User: An aspartate just past a helix sits among several side chains of my nanobody. It belongs to the target, a bacterial MoaD/ThiS family protein. What does the surface around it want from a binder?

Target: MDRVRVEVMSWLSRYLDTGRPSRVILEQDVGDGTTVRQLLEEIASDNQEFREVLFDATTGRLSGHIGLILNGRFLELAGGLEAELKPGDVVRLMPGFSGG

Starting nanobody: QVQLQESGGGLVQAGGSLRLSCAVSGSISSIYSMGWYRQAPGKQREFVASINSRGRENYRDSVKGRFTISRDNAKNTVYLQMNSLKPEDTAVYYCNARVRQSSDEPVIYSYWGQGTQVTVSS

Predicted structure:
Amino acid sequence: MDRVRVEVMSWLSRYLDTGRPSRVILEQDVGDGTTVRQLLEEIASDNQEFREVLFDATTGRLSGHIGLILNGRFLELAGGLEAELKPGDVVRLMPGFSGG
Amino acid sequence: QVQLQESGGGLVQAGGSLRLSCAVSGSISSIYSMGWYRQAPGKQREFVASINSRGRENYRDSVKGRFTISRDNAKNTVYLQMNSLKPEDTAVYYCNARVRQSSDEPVIYSYWGQGTQVTVSS
């Protein structure tokens, strides 16, 4: 079973409509060659509002308001959205550092 | 330990209808959401429709108005009624269930069915 763990911080997790105000952990089944982008698109596929929060619609890049940490490293240091995931990888989604 | 049983695929002429079913069984605490995805050869798997535990429905834009998702909570079963089918709807359709296995944890697990072929001919 090739799974990755996605941790969504409580503020951001409200877009997942879980009924819980706290952090949400998703254990996602992934296939060989799945990229970070593909994982996020799959998670957001049934929630347009969440998709709009995650991605800049104009550029297709991760929104500047979202921080993504892959295995303890910021996304850009870990290979960007096109980096391939491996079983056991941990993706953490959190509000970014920008003030507004 | 969680199993998804899909049914209802087949061959149909353009303009026709099919109804897909997917039943979830096994050791689960609750169902967060259920839905349908599809994958054509050589393409990325794409979202089709979902329904969450509160009854909120979501659809891919290209199927809105033609497909209807519904859920029978007593049977843990999701249905996809597909009307006005087009050749571009041809794909393997996968059921997805996102479930909690324990009420004590904030963990949601994703499970997939084996897929059922839908083929729409002109």
């Amino acid at each position: 079973m090739d799974r990755v763990r996605v941790e969504v911080m409580s503020w951001l997790s409200r877009y997942l409509d879980t009924g819980r105000p706290s952090r949400v952990i998703l254990e996602q089944d992934v296939g060989d060659g799945t990229t970070v982008r593909q994982l996020l698109e799959e998670i957001a596929s049934d929630n347009q509002e969440f998709r709009e929060v995650l991605f800049d619609a104009t550029t297709g890049r991760l929104s500047g308001h979202i921080g993504l940490i892959l295995n303890g490293r910021f996304l850009e240091l870990a290979g960007g959205l096109e980096a391939e995931l491996k079983p056991g990888d941990v993706v953490r989604l959190m509000p970014g550092f920008s003030g507004g | 330990q969680v199993q998804l049983q899909e049914s209802g695929g087949g061959l149909v002429q353009a303009g026709g209808s099919l109804r897909l079913s997917c039943a979830v069984s096994g050791s689960i605490s609750s169902i967060y959401s259920m839905g349908w995805y599809r994958q054509a050869p050589g393409k990325q798997r794409e979202f089709v429709a979902s329904i969450n535990s509160r009854g909120r429905e979501n659809y891919r834009d290209s199927v809105k108005g033609r497909f209807t998702i519904s859920r029978d909570n007593a049977k843990n079963t999701v249905y996809l009624q597909m009307n006005s089918l087009k050749p571009e709807d041809t794909a393997v359709y996968y059921c997805n269930a996102r479930v909690r296995q324990s009420s004590d944890e904030p963990v949601i697990y994703s499970y997939w069915g084996q897929g059922t072929q839908v083929t729409v001919s002109s």

Advisor: That is target Asp46, which forms a salt bridge with binder Arg98. Nearby, the binder's CDR3 loop pairs backbone to backbone with a target strand at Ile25 and Glu27. Numbering runs sequentially along each chain, without an antibody scheme. Every structure here is modelled, and every verdict on binding is a prediction from that model, not a measurement.

User: The first round is p.Tyr32Arg/p.Arg100Leu. What happens?

Advisor: Binder Tyr32 touches target Leu16 and Thr18, while binder Arg100 lies near target Arg20. The pair is predicted to be advantageous and becomes the current lead. Arg32 keeps a hydrogen bond to the target's Leu16 backbone, and Leu100 rests against target Thr18. Relief of repulsion between positive charges is a plausible reason, though neither swap is tested alone.

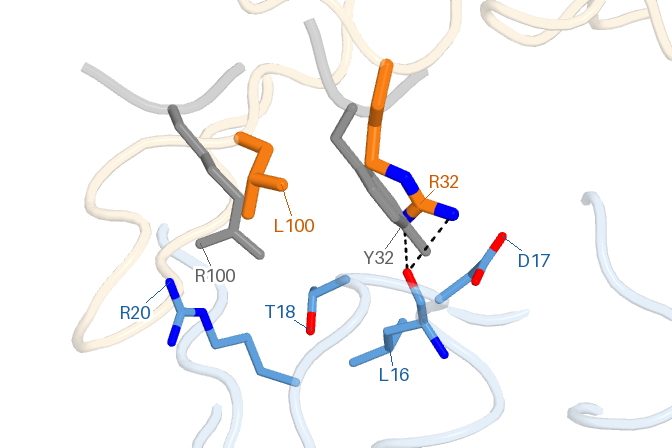
The swaps p.Tyr32Arg/p.Arg100Leu, with old side chains gray, new ones orange, and target Leu16, Asp17, Thr18 and Arg20 blue. Throughout, dashed lines are the polar contacts of just the one model drawn; the description keeps to bonds found in a majority of the models.

User: What about p.Asn58Thr/p.Arg98Tyr?

Advisor: Binder Asn58 and Arg98 hydrogen-bond to the target backbone at Asp46 and Glu42, respectively. The swaps are predicted to be tolerated, without displacing the lead. Thr58 keeps its bond, and Tyr98 reaches target Leu26 and Gln28, but binder Arg45 loses its salt bridge to target Glu42. Gains and losses may cancel.

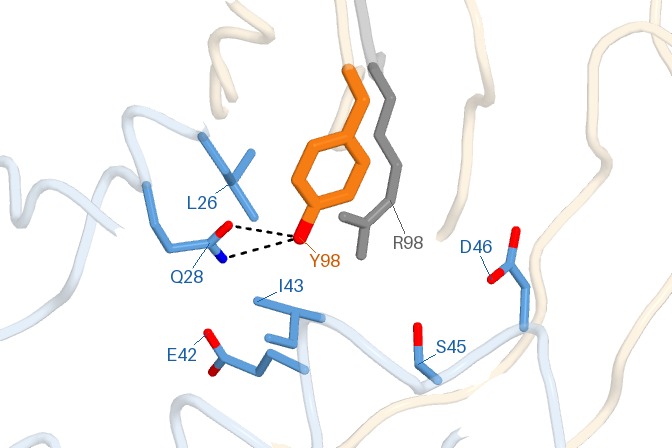
The p.Arg98Tyr swap among target Leu26, Gln28, Glu42 and Asp46.

User: And p.Arg98Tyr/p.Tyr109Phe?

Advisor: Binder Arg98 again starts at the target's Glu42 backbone, and binder Tyr109 lies against target Glu27. Predicted binding is about level, so the lead stays. Tyr98 finds the same partners as before, and Phe109 touches target Arg3 and Glu27, suggesting that the hydroxyl at 109 is dispensable.

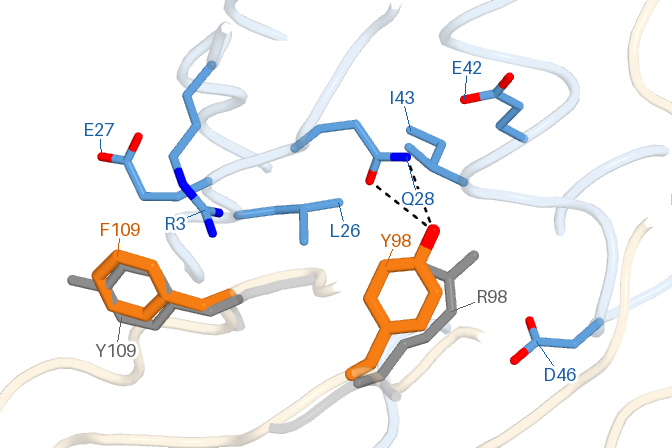
The swaps p.Arg98Tyr/p.Tyr109Phe with target Arg3, Leu26, Glu27 and Gln28.

User: How does p.Arg32Tyr/p.Ser103Asp fare?

Advisor: Binder Arg32 bonds to the target's Leu16 backbone, and the binder's Ser103 backbone to target Arg20. This design is expected to be a stronger binder and takes over as the current lead. The restored Tyr32 keeps the bond, leans on target Leu16 and adds a hydrogen bond to target Asn47. Asp103 only grazes target Arg20. Tyrosine's combination of ring and hydroxyl may help, as may a negative charge near that arginine.

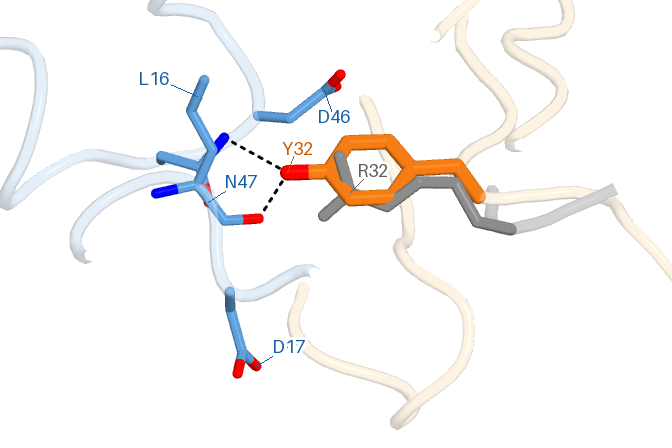
The p.Arg32Tyr swap beside target Leu16, Asp17, Asp46 and Asn47.

User: What does p.Ser33Leu/p.Tyr109Phe do?

Advisor: Binder Ser33 hydrogen-bonds to target Asp46, and binder Tyr109 meets target Glu27. The combination is predicted to be severely damaging. Phe109 keeps its contact, but Leu33 hardly meets the aspartate, which also loses its bond from binder Ser50. Since Phe109 is tolerated in an earlier pairing, suspicion falls on placing greasy leucine beside a carboxylate.

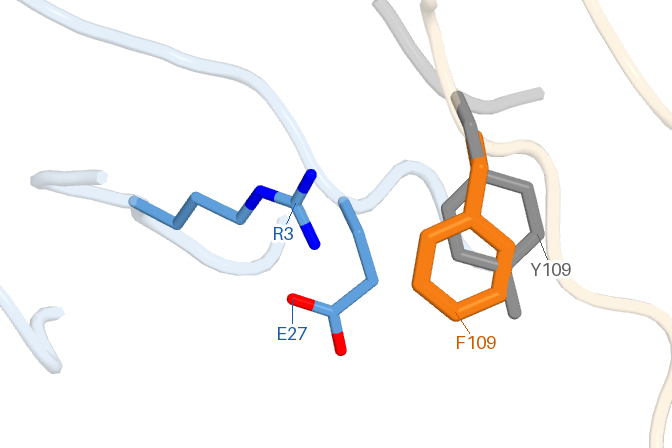
The p.Tyr109Phe swap with target Arg3 and Glu27.

User: And p.Ser33Tyr/p.Val107Leu?

Advisor: Binder Ser33 holds target Asp46, while binder Val107 sits against target Ile25. A much weaker binder is expected. Tyr33 still bonds to the aspartate and Leu107 adds contact with target Glu27, yet binder Tyr32 loses its bonds to target Leu16 and Asn47. Bulk at 33 may disturb its neighbour, although Leu107 could share the blame.

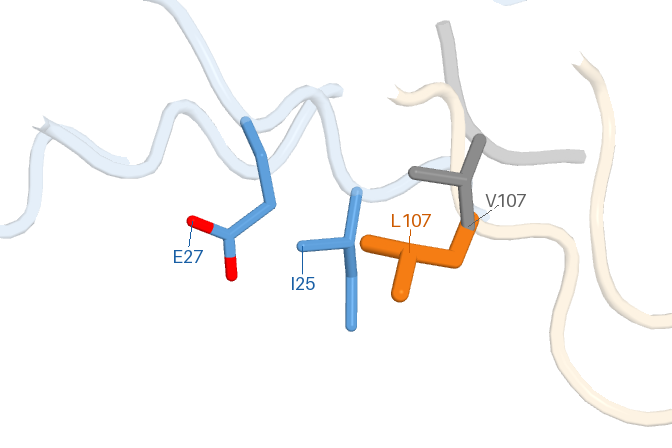
The p.Val107Leu swap with target Ile25 and Glu27.

User: What comes of p.Gln101Arg/p.Ser102Asp?

Advisor: Binder Gln101 has no lasting partner, and binder Ser102 bonds to target Arg20 through its backbone. This round is predicted to be neutral, leaving the lead unchanged. Arg101 stays free, while Asp102 forms a salt bridge with target Arg20. Such a bridge may earn little if water competes for both charges.

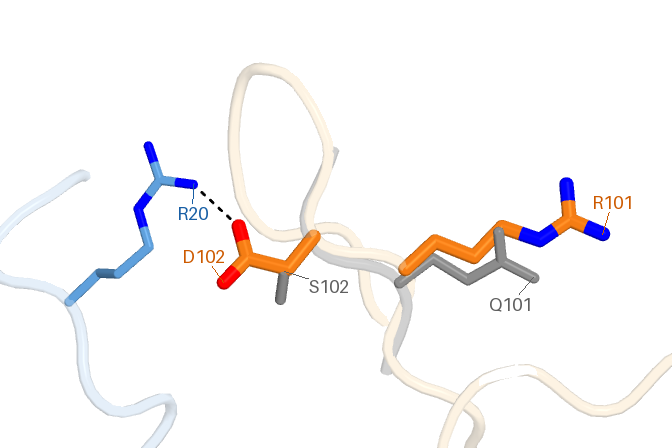
The swaps p.Gln101Arg/p.Ser102Asp near target Arg20.

User: And p.Ser102Asp/p.Asp103Gly?

Advisor: Binder Ser102 has that backbone bond, and binder Asp103 skims the same target arginine. Again the swaps are predicted to be tolerated, and they are not carried forward. Asp102 makes the salt bridge and Gly103 a backbone bond to target Arg20, so moving the acid along the loop looks like an even trade.

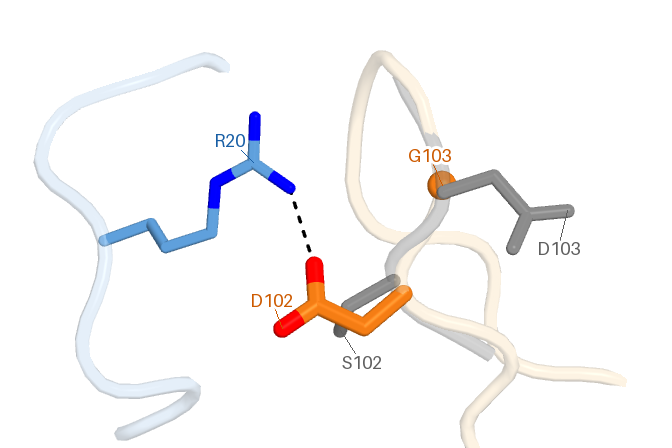
The swaps p.Ser102Asp/p.Asp103Gly near target Arg20.

User: Over in CDR2, what about p.Arg54Glu/p.Arg56Ser?

Advisor: Binder Arg54 forms a salt bridge with target Asp17, while binder Arg56 has no regular contact. The result is expected to be a far weaker binder. Neither replacement engages the target, and binder Tyr32 loses its hydrogen bonds. Glutamate may be repelled by this acidic part of the target.

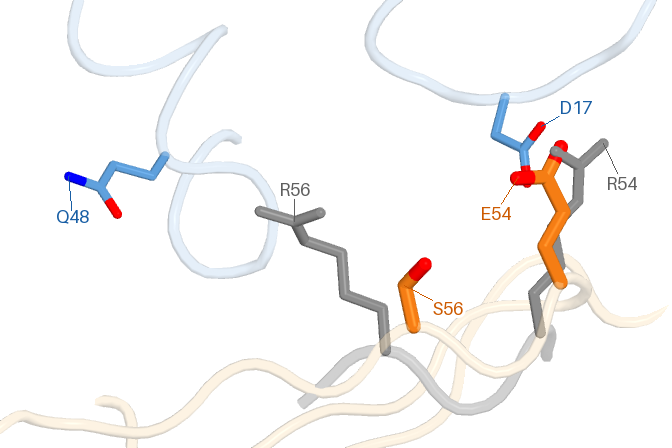
The swaps p.Arg54Glu/p.Arg56Ser with target Asp17 and Gln48.

User: And p.Arg54Glu/p.Arg56Val?

Advisor: The same binder arginines go, one paired with target Asp17 and one free. This is predicted to be heavily damaging too. Neither new residue finds a partner, the binder shifts on the target, and its Tyr32 and Ser33 lose hydrogen bonds. Glu54 is the shared suspect, but both rounds also remove Arg56.

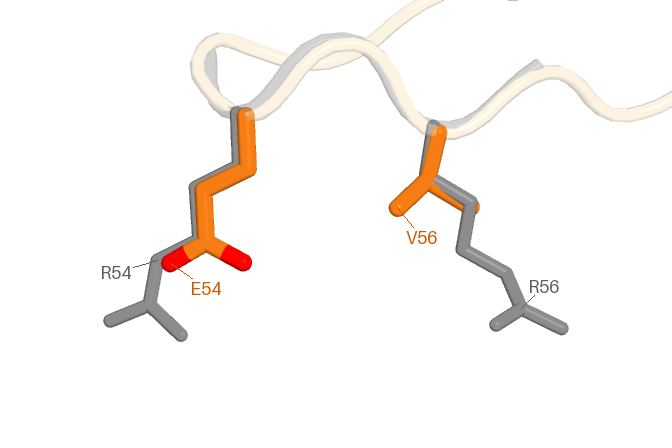
The swaps p.Arg54Glu/p.Arg56Val, with the old binder laid onto the new pose.

User: How about p.Arg98Gly/p.Pro106Tyr?

Advisor: In the current lead, binder Arg98 links the target's Glu42 backbone and Asp46. Binder Pro106 nestles among target Thr18, Arg20 and Val24. Predicted binding falls sharply. Gly98 reaches nothing, and binder Ser33 and Ser50 lose their bonds to the aspartate. Tyr106 bonds to target Arg20 but leaves Thr18. The unravelled polar network probably matters, though losing proline's rigidity could too.

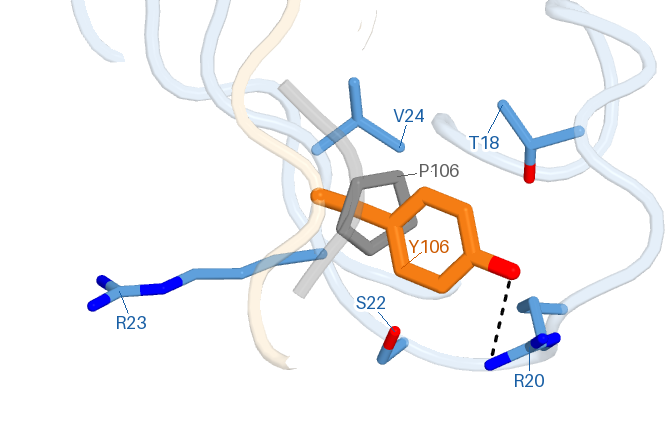
The p.Pro106Tyr swap among target Thr18, Arg20 and Val24.

User: What happens with p.Tyr32Gly/p.Asp104Glu?

Advisor: Binder Tyr32 connects target Leu16 and Asn47, and the binder's Asp104 backbone bonds to target Arg20. The pair is predicted to be very damaging. Gly32 only brushes target Asp17, Glu104 has no stable contact, and binder Arg54 loses its salt bridge. Removing the ring plausibly leaves a gap.

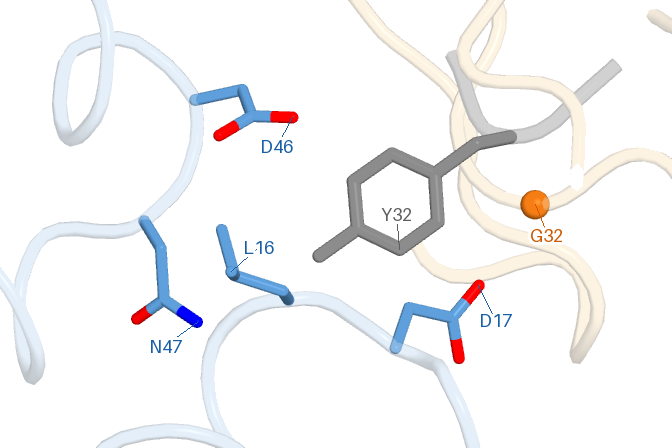
The p.Tyr32Gly swap beside target Leu16, Asp17 and Asn47.

User: And p.Tyr32Leu/p.Arg54Lys?

Advisor: These replace the same binder tyrosine and the arginine paired with target Asp17. A weaker binder is expected, so the lead holds. Leu32 makes only glancing contact with target Leu16 and Asp17, and Lys54 forms no bridge despite its charge. Leucine's inability to supply tyrosine's hydrogen bonds may account for the decline.

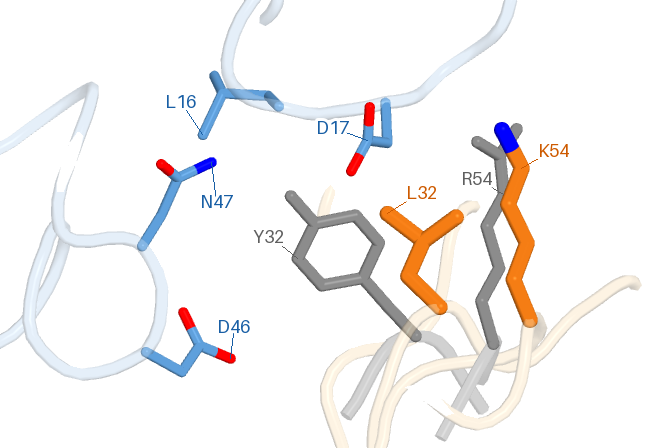
The swaps p.Tyr32Leu/p.Arg54Lys with target Leu16, Asp17 and Asn47.

User: What of p.Ser33Asn/p.Arg98Lys?

Advisor: Binder Ser33 and Arg98 both engage target Asp46. The change is predicted to be damaging. Asn33 scarcely reaches the aspartate, Lys98 has no steady partner, and binder Tyr32 loses its bonds. Polarity and charge are preserved, so the geometry of the hydrogen-bond donors seems to count.

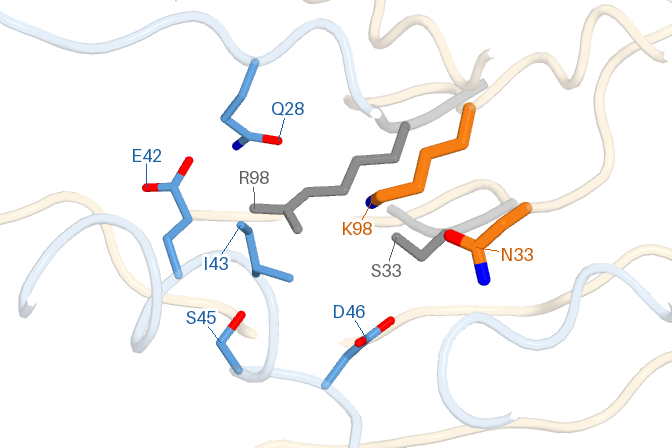
The swaps p.Ser33Asn/p.Arg98Lys with target Glu42, Ser45 and Asp46.

User: Along the strand, how does p.Val107Ala/p.Ile108Leu do?

Advisor: Binder Val107 touches target Ile25. Binder Ile108 covers target Val24 and Leu26 while its backbone pairs with the strand. This is expected to be a much weaker binder. Both replacements keep those partners, so their contacts don't explain it, though some bonds elsewhere disappear. Perhaps the strand-favoring beta branching of valine and isoleucine is missed.

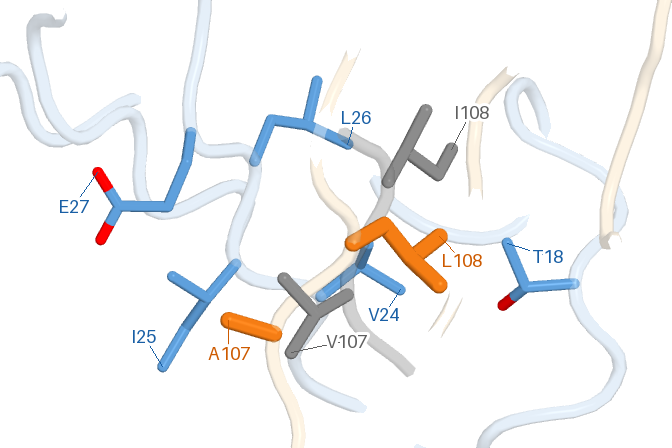
The swaps p.Val107Ala/p.Ile108Leu along target Val24, Ile25, Leu26 and Glu27.

User: And p.Val107Thr/p.Ser110Arg?

Advisor: Binder Val107 meets target Ile25, and binder Ser110 pairs with the target's Glu27 backbone and touches its Gln28. The predicted damage is large. Thr107 keeps its contact, while Arg110 gains a salt bridge to target Glu42 but gives up the backbone pairing. The long side chain may fray the strand's end, and a more polar residue at 107 may add to the cost.

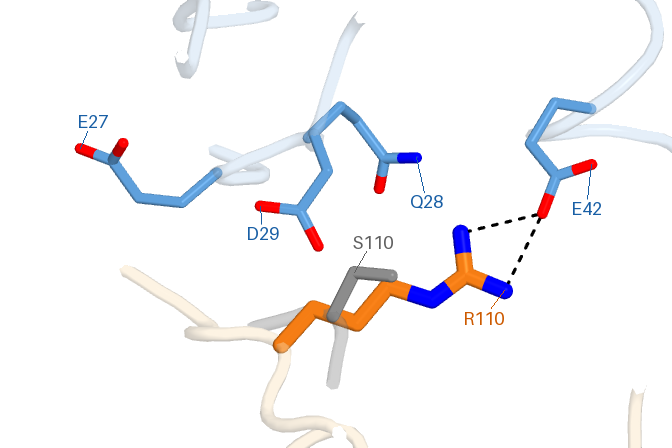
The p.Ser110Arg swap with target Glu27, Gln28, Asp29 and Glu42.

User: What about p.Glu105Phe/p.Pro106Trp?

Advisor: Binder Glu105 forms a salt bridge with target Arg23, and binder Pro106 fits against target Thr18, Arg20 and Val24. These swaps are predicted to be strongly damaging. Both rings touch the target, but the bridge and the contact with its Thr18 vanish. Extra bulk appears a poor substitute for matched charge and compact shape.

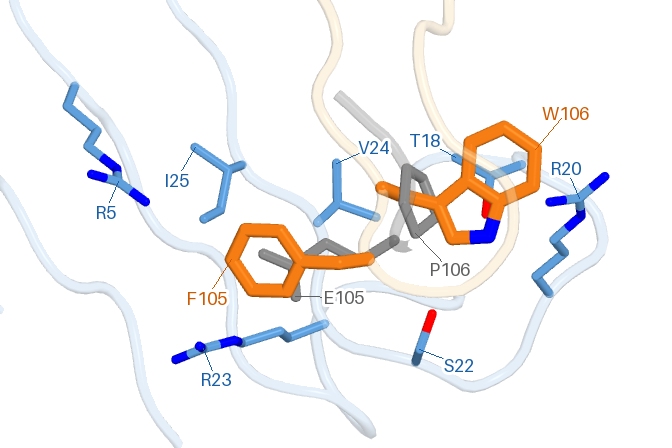
The swaps p.Glu105Phe/p.Pro106Trp with target Thr18, Arg20, Arg23 and Val24.

User: How does p.Arg54Asn/p.Asp104Lys fare?

Advisor: Binder Arg54 pairs with target Asp17, and the binder's Asp104 backbone with target Arg20. The combination is predicted to be advantageous and becomes the current lead. Asn54 has no lasting contact, and Lys104 keeps the backbone bond. Binder Asn52 gains a bond to the target's Asp46 backbone, and binder Asn58 settles against that residue. The bridge from position 54 thus seems expendable, perhaps because CDR2 fits better without it, but neither swap can be credited alone.

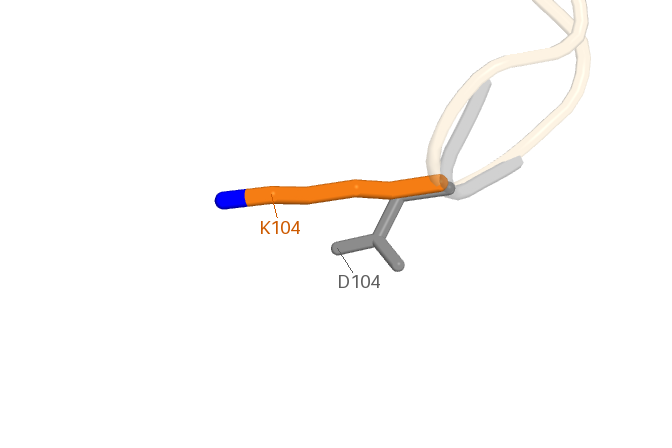
A close-up of the p.Asp104Lys swap.

User: Which design comes out on top, and what does it teach?

Advisor: The overall best carries p.Arg54Asn/p.Arg100Leu/p.Ser103Asp/p.Asp104Lys and is expected to be a far stronger binder than the start.

Final nanobody: QVQLQESGGGLVQAGGSLRLSCAVSGSISSIYSMGWYRQAPGKQREFVASINSNGRENYRDSVKGRFTISRDNAKNTVYLQMNSLKPEDTAVYYCNARVLQSDKEPVIYSYWGQGTQVTVSS

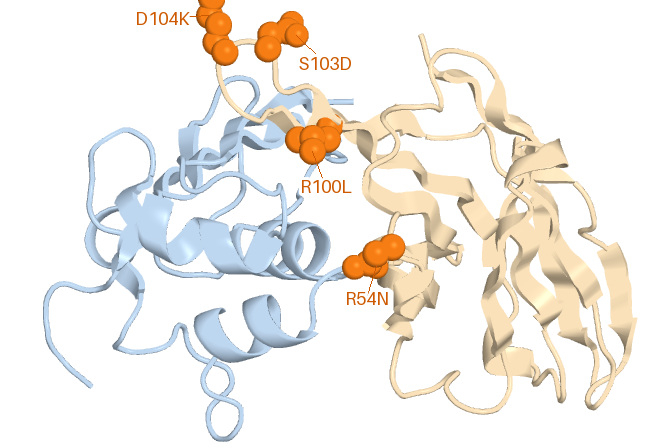
The whole final complex, with the target pale blue, the binder pale orange and side chains that differ from the start as orange spheres.

The predictions favor a close-fitting polar network around target Asp46, built from a small serine at binder position 33 along with Ser50, Asn52, Asn58 and Arg98. Tyrosine is tolerated at 98, whereas designs with glycine or lysine there lose ground. At binder position 32, they favor tyrosine, which bonds to both target Leu16 and Asn47.

Along the target strand, they favor intact backbone pairing and the binder's acidic Glu105, compact Pro106, branched Val107 and Ile108, and small Ser110. Near target Thr18 and Arg20, the preferred designs have leucine at binder position 100, while positions 101 to 104 accept various charges. Neutral asparagine suits binder position 54.

Because the swaps come in pairs, blame remains an inference. With that caveat, the predictions argue against glutamate at 54, larger residues at 33, glycine or leucine at 32, and big aromatics at 105 and 106. They also discourage trading a backbone bond at 110 for a new salt bridge.